# Side-chain changes in a minibinder against a TonB-like protein

The target was a TonB-like protein from Sphingomonas, and the sequence used may represent only one of its domains. The site combined an exposed β-strand edge with a neighbouring stretch of short helices and loops, where hydrophobic and charged side chains lay close together.

Target sequence: MLLTMSGAVALVAVEPKEVGDTLTWVTTEDYPFEALRAGMEGMTAVQLRISAEGRPSGCAVTVSSGHKLLDDTTCNLLLLRGRFEPARDQMGQPVSSVYSRRVRWQLPKDDEGERIKLGAPQPYSFIYEYDVSEAGLIENCKVAWGSGAAPGADPCGGSERVRMEPFRDAAGKPVRKHVTFRNSLTVEDAVETGGGAASAEAERGSPAPR

Starting binder, 73 residues: QQFVRLSRKQYRAAKKLTKQLLKKASKVLGVPGSGDNLPEGPNAEVFQALERELDKEFKEIVEEDNEERRRRQ

Modelled complex:
Amino acid sequence: MLLTMSGAVALVAVEPKEVGDTLTWVTTEDYPFEALRAGMEGMTAVQLRISAEGRPSGCAVTVSSGHKLLDDTTCNLLLLRGRFEPARDQMGQPVSSVYSRRVRWQLPKDDEGERIKLGAPQPYSFIYEYDVSEAGLIENCKVAWGSGAAPGADPCGGSERVRMEPFRDAAGKPVRKHVTFRNSLTVEDAVETGGGAASAEAERGSPAPR
Amino acid sequence: QQFVRLSRKQYRAAKKLTKQLLKKASKVLGVPGSGDNLPEGPNAEVFQALERELDKEFKEIVEEDNEERRRRQ
């Protein structure tokens, strides 16, 4: 069947023609922020249906980028912004047609010799204590000890939204347990050797025979 | 056929805004800063609202950078 939803078959003698600057239909400003955050990239190929009026009327993904978000964005933008001279039959009458397009969503490959500069690691030390109830709920959560910038792994933050499998005794009965969670980053001077005794000259990087 | 490529500057801006999003979400929602698929229910809506807010800011950065690049050509 040359036409999927129509009872009439019309031969396309003149293919549909893009109108205007097609690079404005999908731009770098359209890169979804969620896709950028998650590092999504890939190529979406679509088939647009183009009406006899030259308007996109449908979009089907023929090759997925691997990410529904990018595929949907591609279709939505092309449906919204695409403009065409319609296809025509042998009598010059406008007819419905299809048009294929590929959009490659691409993030920079990282530095070809350029490194991301990060600040030095900063020390922190946190100890959290909490109970896990017989229902699997976190209760009595507290910071028992903390220094430095709080790490992202904080079991007390939003604990009311967390339900976990409760601890169980040997008979399989749920039981309450007390949990201690320790998270730290330490920064110490590097040691040149494993020796306990050092002189100032050895500490200044003189190679020690070993 | 068409490449949608971010510049390194634009991509670094996205990374910076991602860090800001995770910091805001951790502060507002009280959950660890791993941003992916963290909350469901009402907290998902708050996270998405924060993300939409930063998406607007990101689009402005990209548009300004693209305009600057056009002027240099």

All structures and all effects on binding described here came from computational prediction, and none was measured in a laboratory.

The binder's N-terminal strand paired with target R102, R104 and Q106, while its two helices covered the target surface from T28 to R37. Each step mutated the best design so far, called the reference, and was compared with it. Below, target residues are labelled as such, and all others belong to the binder.

## The second helix and the paired strand

Step 1 combined F47S and V62L in the second helix. Against the reference, the predicted outcome for binding was a loss. F47 had only grazed target R37, whereas V62 had rested against target T28 and E29. Serine removed an aromatic ring and leucine added bulk at an existing contact, so either could have disturbed the fit. The variant could not be placed reliably on the target and was dropped.

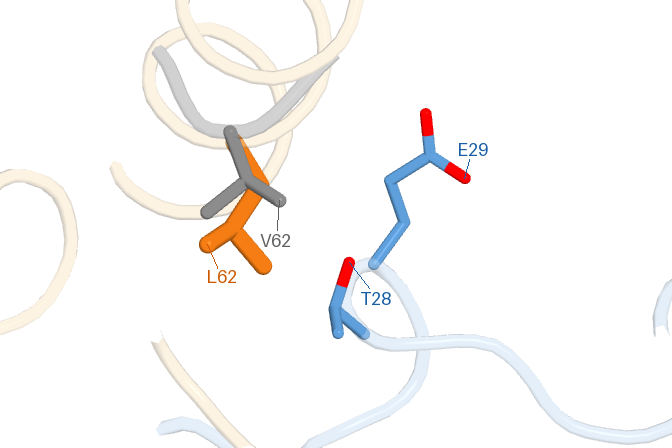
V62L overlaid on the earlier pose near target T28 and E29, with the old side chain in gray, the new one in orange and target residues in blue. Dashes in these pictures mark polar contacts in a single prediction; some don't hold up in repeat predictions, and the text doesn't count them.

Step 2 made F47D and F58Y in the same helix. In terms of predicted binding, the variant was impaired. F58 had lain against target F33 and L36, a hydrophobic patch where the added hydroxyl might be costly to bury. Aspartate at position 47 could equally have unsettled the helix, and no dependable pose emerged to separate these explanations.

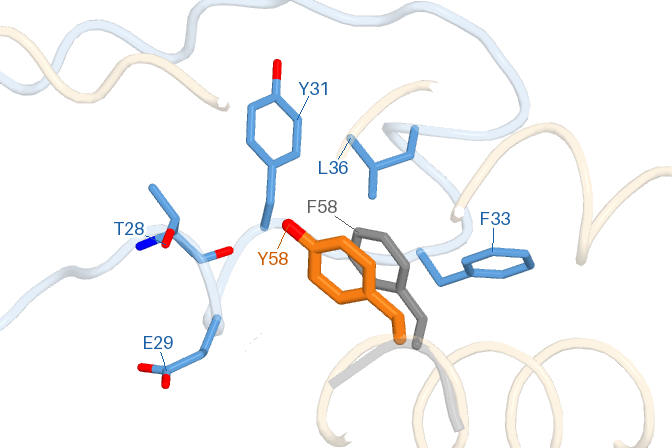
F58Y overlaid on the earlier pose, with target Y31, F33 and L36 among its neighbours.

Step 3 paired Q2W in the strand with T18W in the first helix. The calculation read as a loss for binding. Q2 had hydrogen-bonded to target R101 and to the backbone of target L23 and V26, and T18 had leaned on target R37. The new contacts were uncertain, but a bulky indole would be unlikely to reproduce the bonds of a glutamine amide, which both donates and accepts.

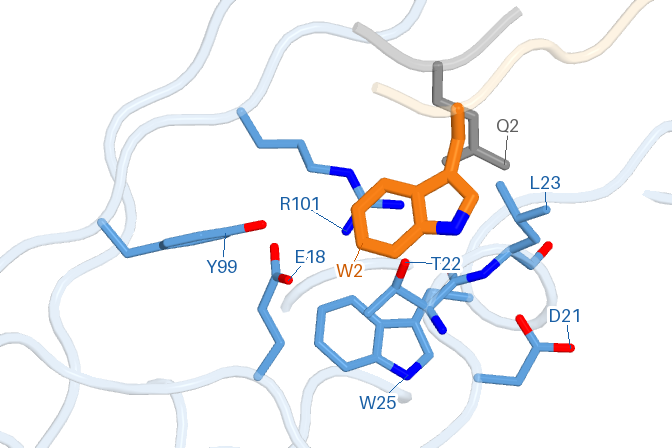
Q2W superimposed on the earlier pose near target T22, L23, W25 and R101.

## The binder's long loop and flanking helices

Step 4 introduced L21A in the first helix and P32I in the following loop. These left the binder's modelled hold looser than that of the reference. L21 had brushed target F33 and R37, and binder P32 had made no lasting contact. Such sparse contacts did not explain the result, and the variant's position on the target was unresolved.

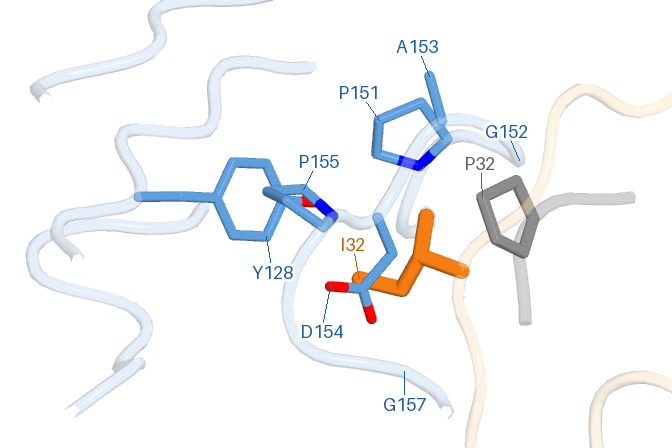
P32I overlaid on the earlier pose beside target G152, A153, D154 and P155.

Step 5 made G30Y in the loop and E51K in the second helix. With these, the binder was expected to bind less avidly. G30 had not engaged the target steadily, but E51 had touched target F33 and E34 and formed a salt bridge with target R37. Lysine would relieve repulsion from target E34 while setting a positive charge against the arginine. That may have been a poor exchange, although the second mutation and the lack of a trustworthy pose left the cause open.

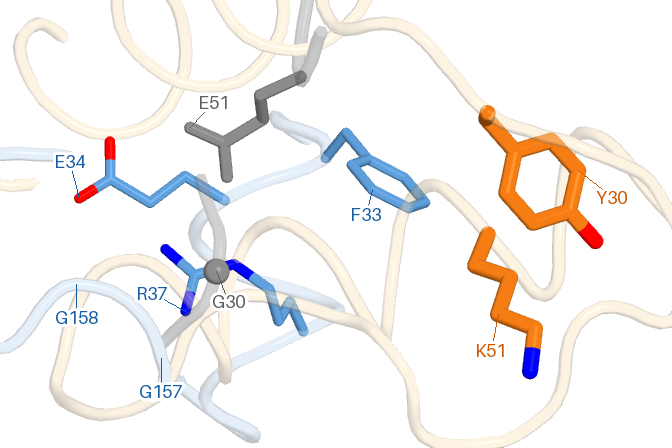
E51K and G30Y overlaid on the earlier pose, with target F33, E34, R37, G157 and G158.

Step 6 tested D36E in the loop, and the computed comparison with the reference was a tie. The pose shifted, but neither acidic side chain kept a contact with the target. An extra methylene group apparently mattered little here, and the mutation was not retained.

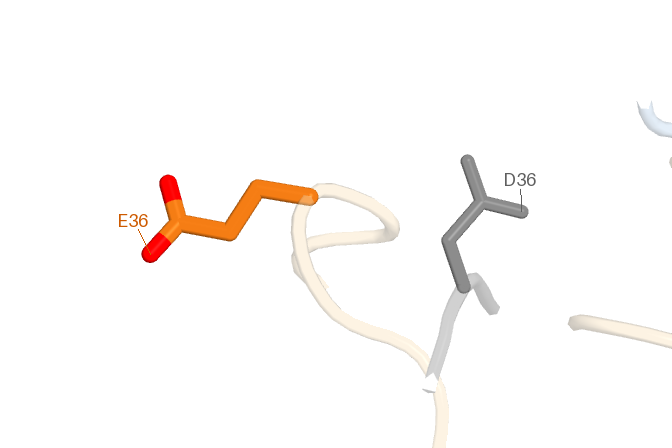
D36E with the old binder laid onto the new pose and no target residue near enough to draw.

## Around the target's hydrophobic patches

Step 7 combined Y11F in the first helix with D55I in the second. Relative to the reference, the predicted outcome was a wash. Y11 had sat against target L107 and P108, while D55 had touched target F33 and hydrogen-bonded to its backbone. Phenylalanine preserved the ring, but an isoleucine side chain could not supply that bond. Because the variant's pose was doubtful, the tie was weak evidence that the bond was dispensable. The starting design remained the reference.

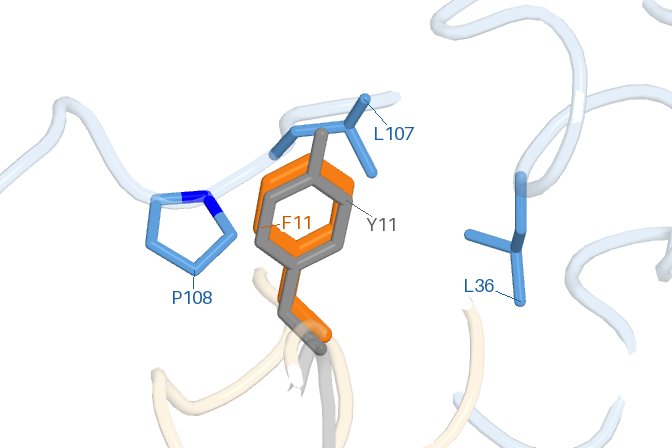
Y11F superimposed on the earlier pose beside target L36, L107 and P108.

Step 8 made L54K in the second helix. Predicted binding was improved. L54 had lacked a steady contact, whereas K54 lay against target F33. Lysine reaches farther than leucine, and its methylene groups can cover an aromatic ring while its charged tip stays solvated, which plausibly accounted for the gain. This variant became the reference.

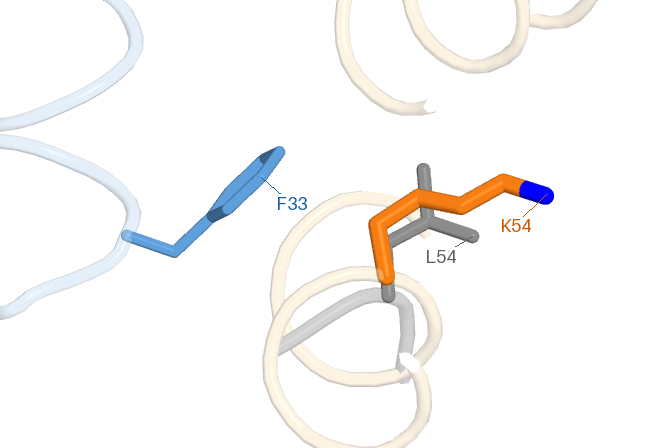
L54K beside target F33.

## Along the strand edge

Step 9 placed V4Y in the strand. By the prediction, this was a large loss for binding. V4 had nestled among target V26, T28 and W105 while its backbone bonded to that of target R104 and Q106. No reliable pose was obtained with tyrosine. Its ring was probably too large for the space, and crowding there could have prised the paired strands apart.

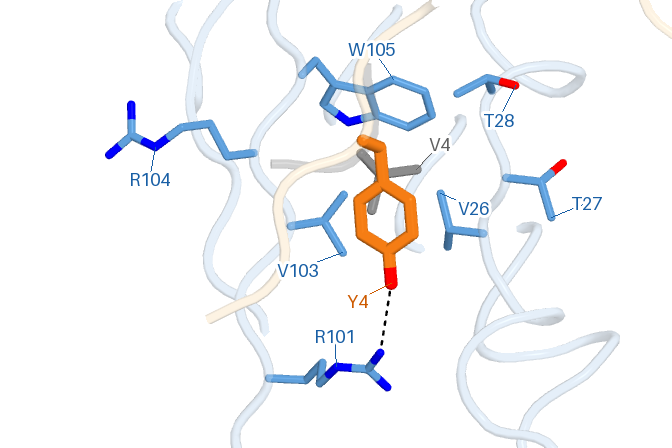
V4Y among target V26, T28, R104 and W105.

Step 10 made F3V and V4I, which left the modelled hold about as it was. I4 kept the packing and backbone bonds of valine and also reached target T27. However, V3 only skimmed target R104 and Q106, where F3 had packed against the arginine, and L6 lost its backbone bond to target Q106. Position 4 seemed to tolerate a slightly larger β-branched residue, but neither mutation was carried forward.

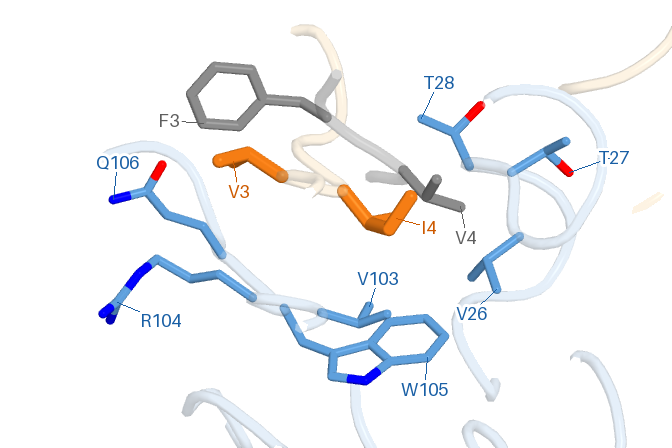
V4I and F3V with target V26 to T28 and V103 to Q106.

Step 11 introduced R5P, with which the binder was predicted to bind less avidly. R5 had lain along target Q106 and hydrogen-bonded to it. Proline lacks that reach, has no backbone amide hydrogen and fits poorly in most strands. The variant's placement was uncertain, so distortion of the strand remained an inference.

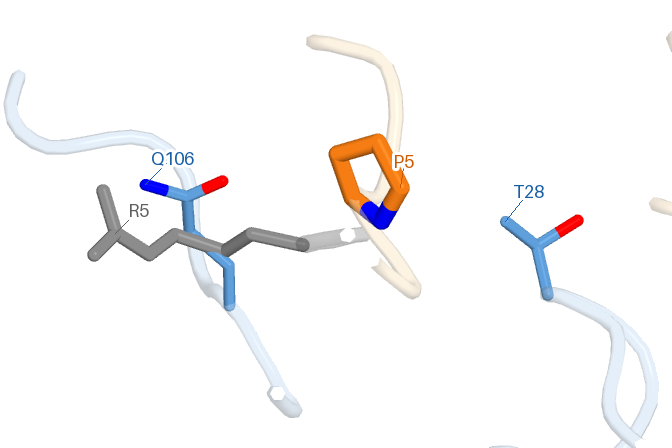
R5P near target T28 and Q106.

## The charged rim of the site

Step 12 combined E51Q and V62L in the second helix. In computed binding, the advantage went to the reference by a wide margin. Neutral glutamine could not preserve the salt bridge to target R37, and leucine may have crowded target T28 and E29, though no credible pose showed this. V62L had now appeared in two losing variants, each time with another mutation, so its own cost was unknown.

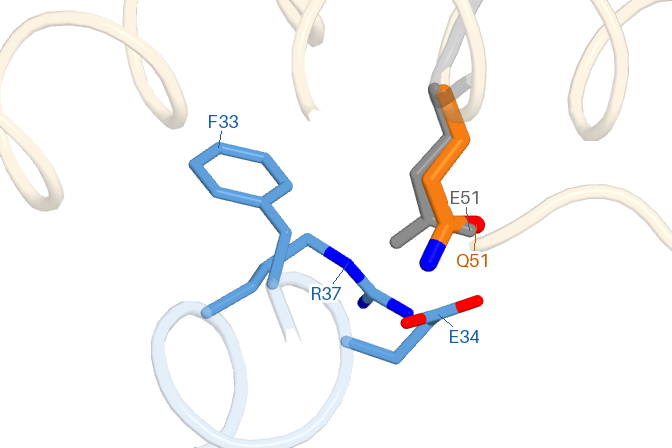
E51Q overlaid on the earlier pose near target F33, E34 and R37.

Step 13 tested T18W alone. With the reference as the point of comparison, the predicted outcome was a loss. Tryptophan kept the contact with target R37 and added one with target I116, so the contacts did not explain the decline. The result did suggest that Q2W need not have been solely responsible in step 3.

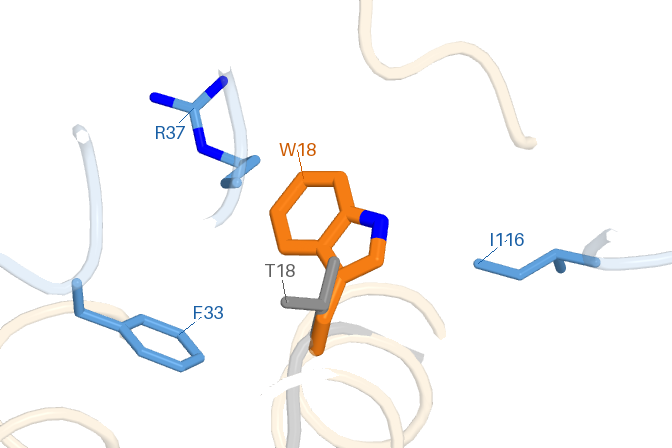
T18W near target F33, R37 and I116, with the old binder laid onto the new pose.

Step 14 made G35Q in the long loop and E63R in the second helix. The variant's modelled binding was improved. E63 had faced the like charge of target E29, and R63 turned that repulsion into a salt bridge. Q35 reached target R37 and hydrogen-bonded to its backbone, where glycine had made no steady contact. K59 also gained a hydrogen bond to the backbone of target E29. Either mutation could have contributed, and both joined L54K in the new reference.

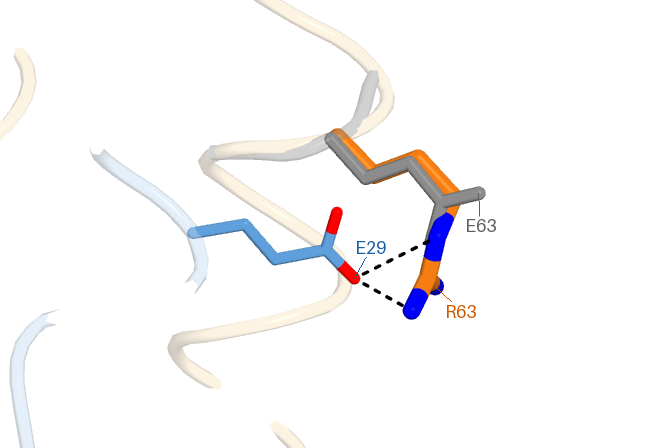
E63R beside target E29, with the old binder laid onto the new pose.

## From the strand to the helices over target F33

Step 15 paired S7Y, just after the strand, with L21F in the first helix. The calculation pointed to a large loss for binding. S7 had made only glancing contact with target P108, as had L21 with target F33 and R37, and the variant had no well-defined pose. The larger rings might have disrupted the binder's own packing, but the interface contacts gave no clear reason.

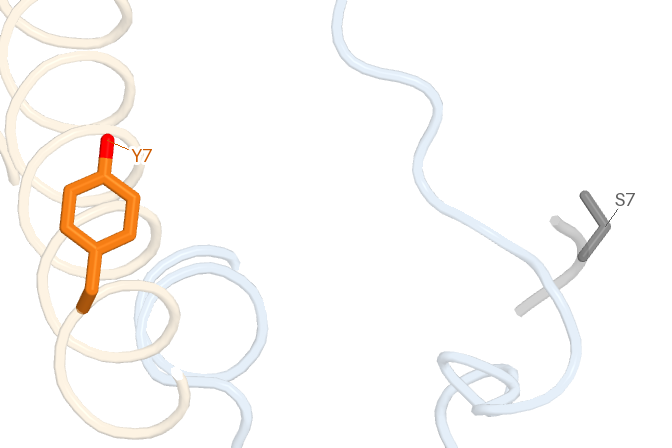
S7Y overlaid on the earlier pose, with no target residue close enough to show.

Step 16 made R5W in the strand and E51D in the second helix, leaving the predicted hold looser. W5 still touched target Q106 but lost the hydrogen bond to it, while its backbone bonded to target T28. D51 kept the salt bridge to target R37 and stayed near the negative charge of target E34, yet no longer packed against that residue or target F33. Elsewhere L21 settled against target R37, but V4 lost its packing and N66 its hydrogen bond with target T28. Keeping the salt bridge was apparently insufficient in this pair, and the reference stood.

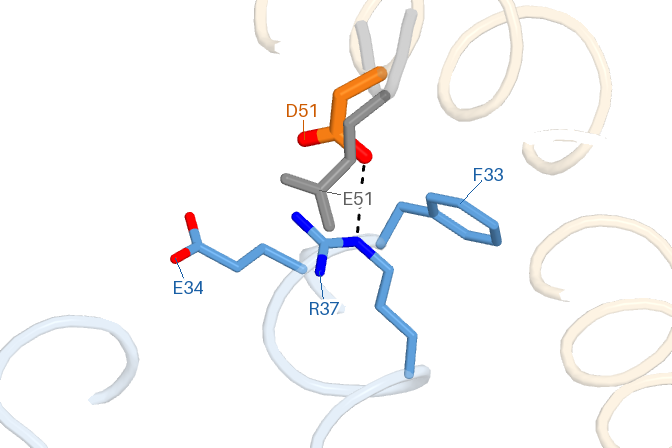
E51D with target F33, E34 and R37.

Step 17 combined A14G and L17M in the first helix. With these, the binder was expected to bind far more avidly. A14 had rested on target L36, whereas G14 only brushed target F33 and L36. M17 maintained leucine's contact with target F33, the pose shifted, and Y11 gained a contact with target L36. Removing a methyl group beside a more flexible side chain may have let the helix seat better, despite glycine's usual cost to helix stability. Neither mutation was tested alone, and both were kept.

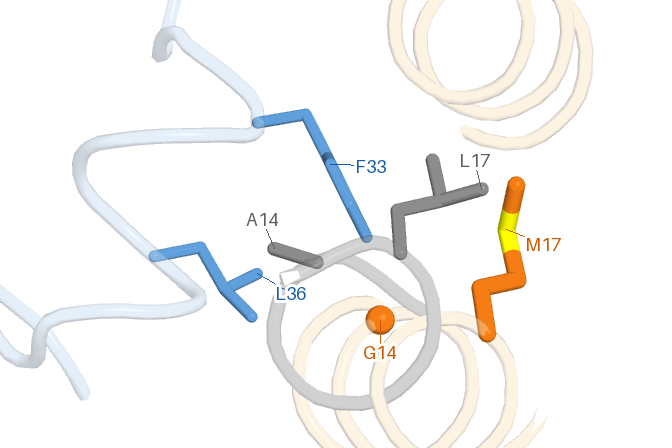
A14G and L17M beside target F33 and L36.

## The interface as a whole

The best design carried A14G, L17M, G35Q, L54K and E63R. Its predicted binding was far better than that of the starting design, and its interface was modelled with confidence.

Final sequence: QQFVRLSRKQYRAGKKMTKQLLKKASKVLGVPGSQDNLPEGPNAEVFQALEREKDKEFKEIVREDNEERRRRQ

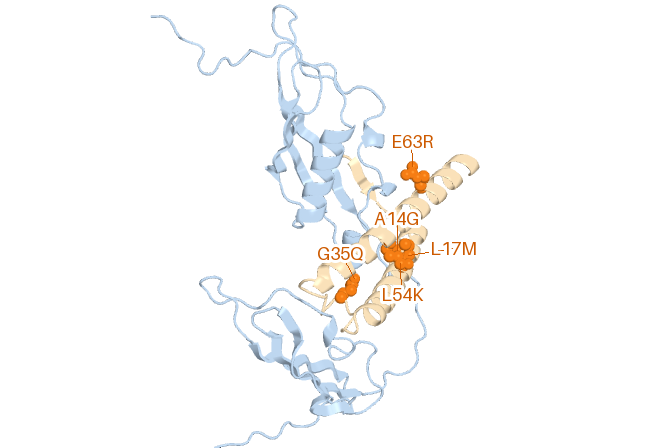
The final complex, with the target in pale blue, the binder in pale orange and the side chains that differ from the start as orange spheres.

The predictions favored an intact strand paired with target R102, R104 and Q106. Glutamine at position 2 supplied side-chain hydrogen bonds, and position 4 suited a compact β-branched residue, valine or possibly isoleucine. Beside the strand, L6, Y11, M17, K54 and F58 covered the hydrophobic surface formed by target F33, L36, L107 and P108. Lysine at position 54 was the only gain isolated as a single mutation, while glycine at 14 and methionine at 17 were favored as a pair.

At the rim, the predictions favored complementary polar groups: glutamate at 51 and glutamine at 35 toward target R37, and arginine at 63 toward target E29. The clearest things to avoid were tyrosine at 4, proline at 5 and tryptophan at 18, each of which weakened predicted binding alone. Every variant that replaced L21, F47, E51 or V62 also fared worse, although always with a second mutation, so the predictions gave more tentative support to leaving those residues in place.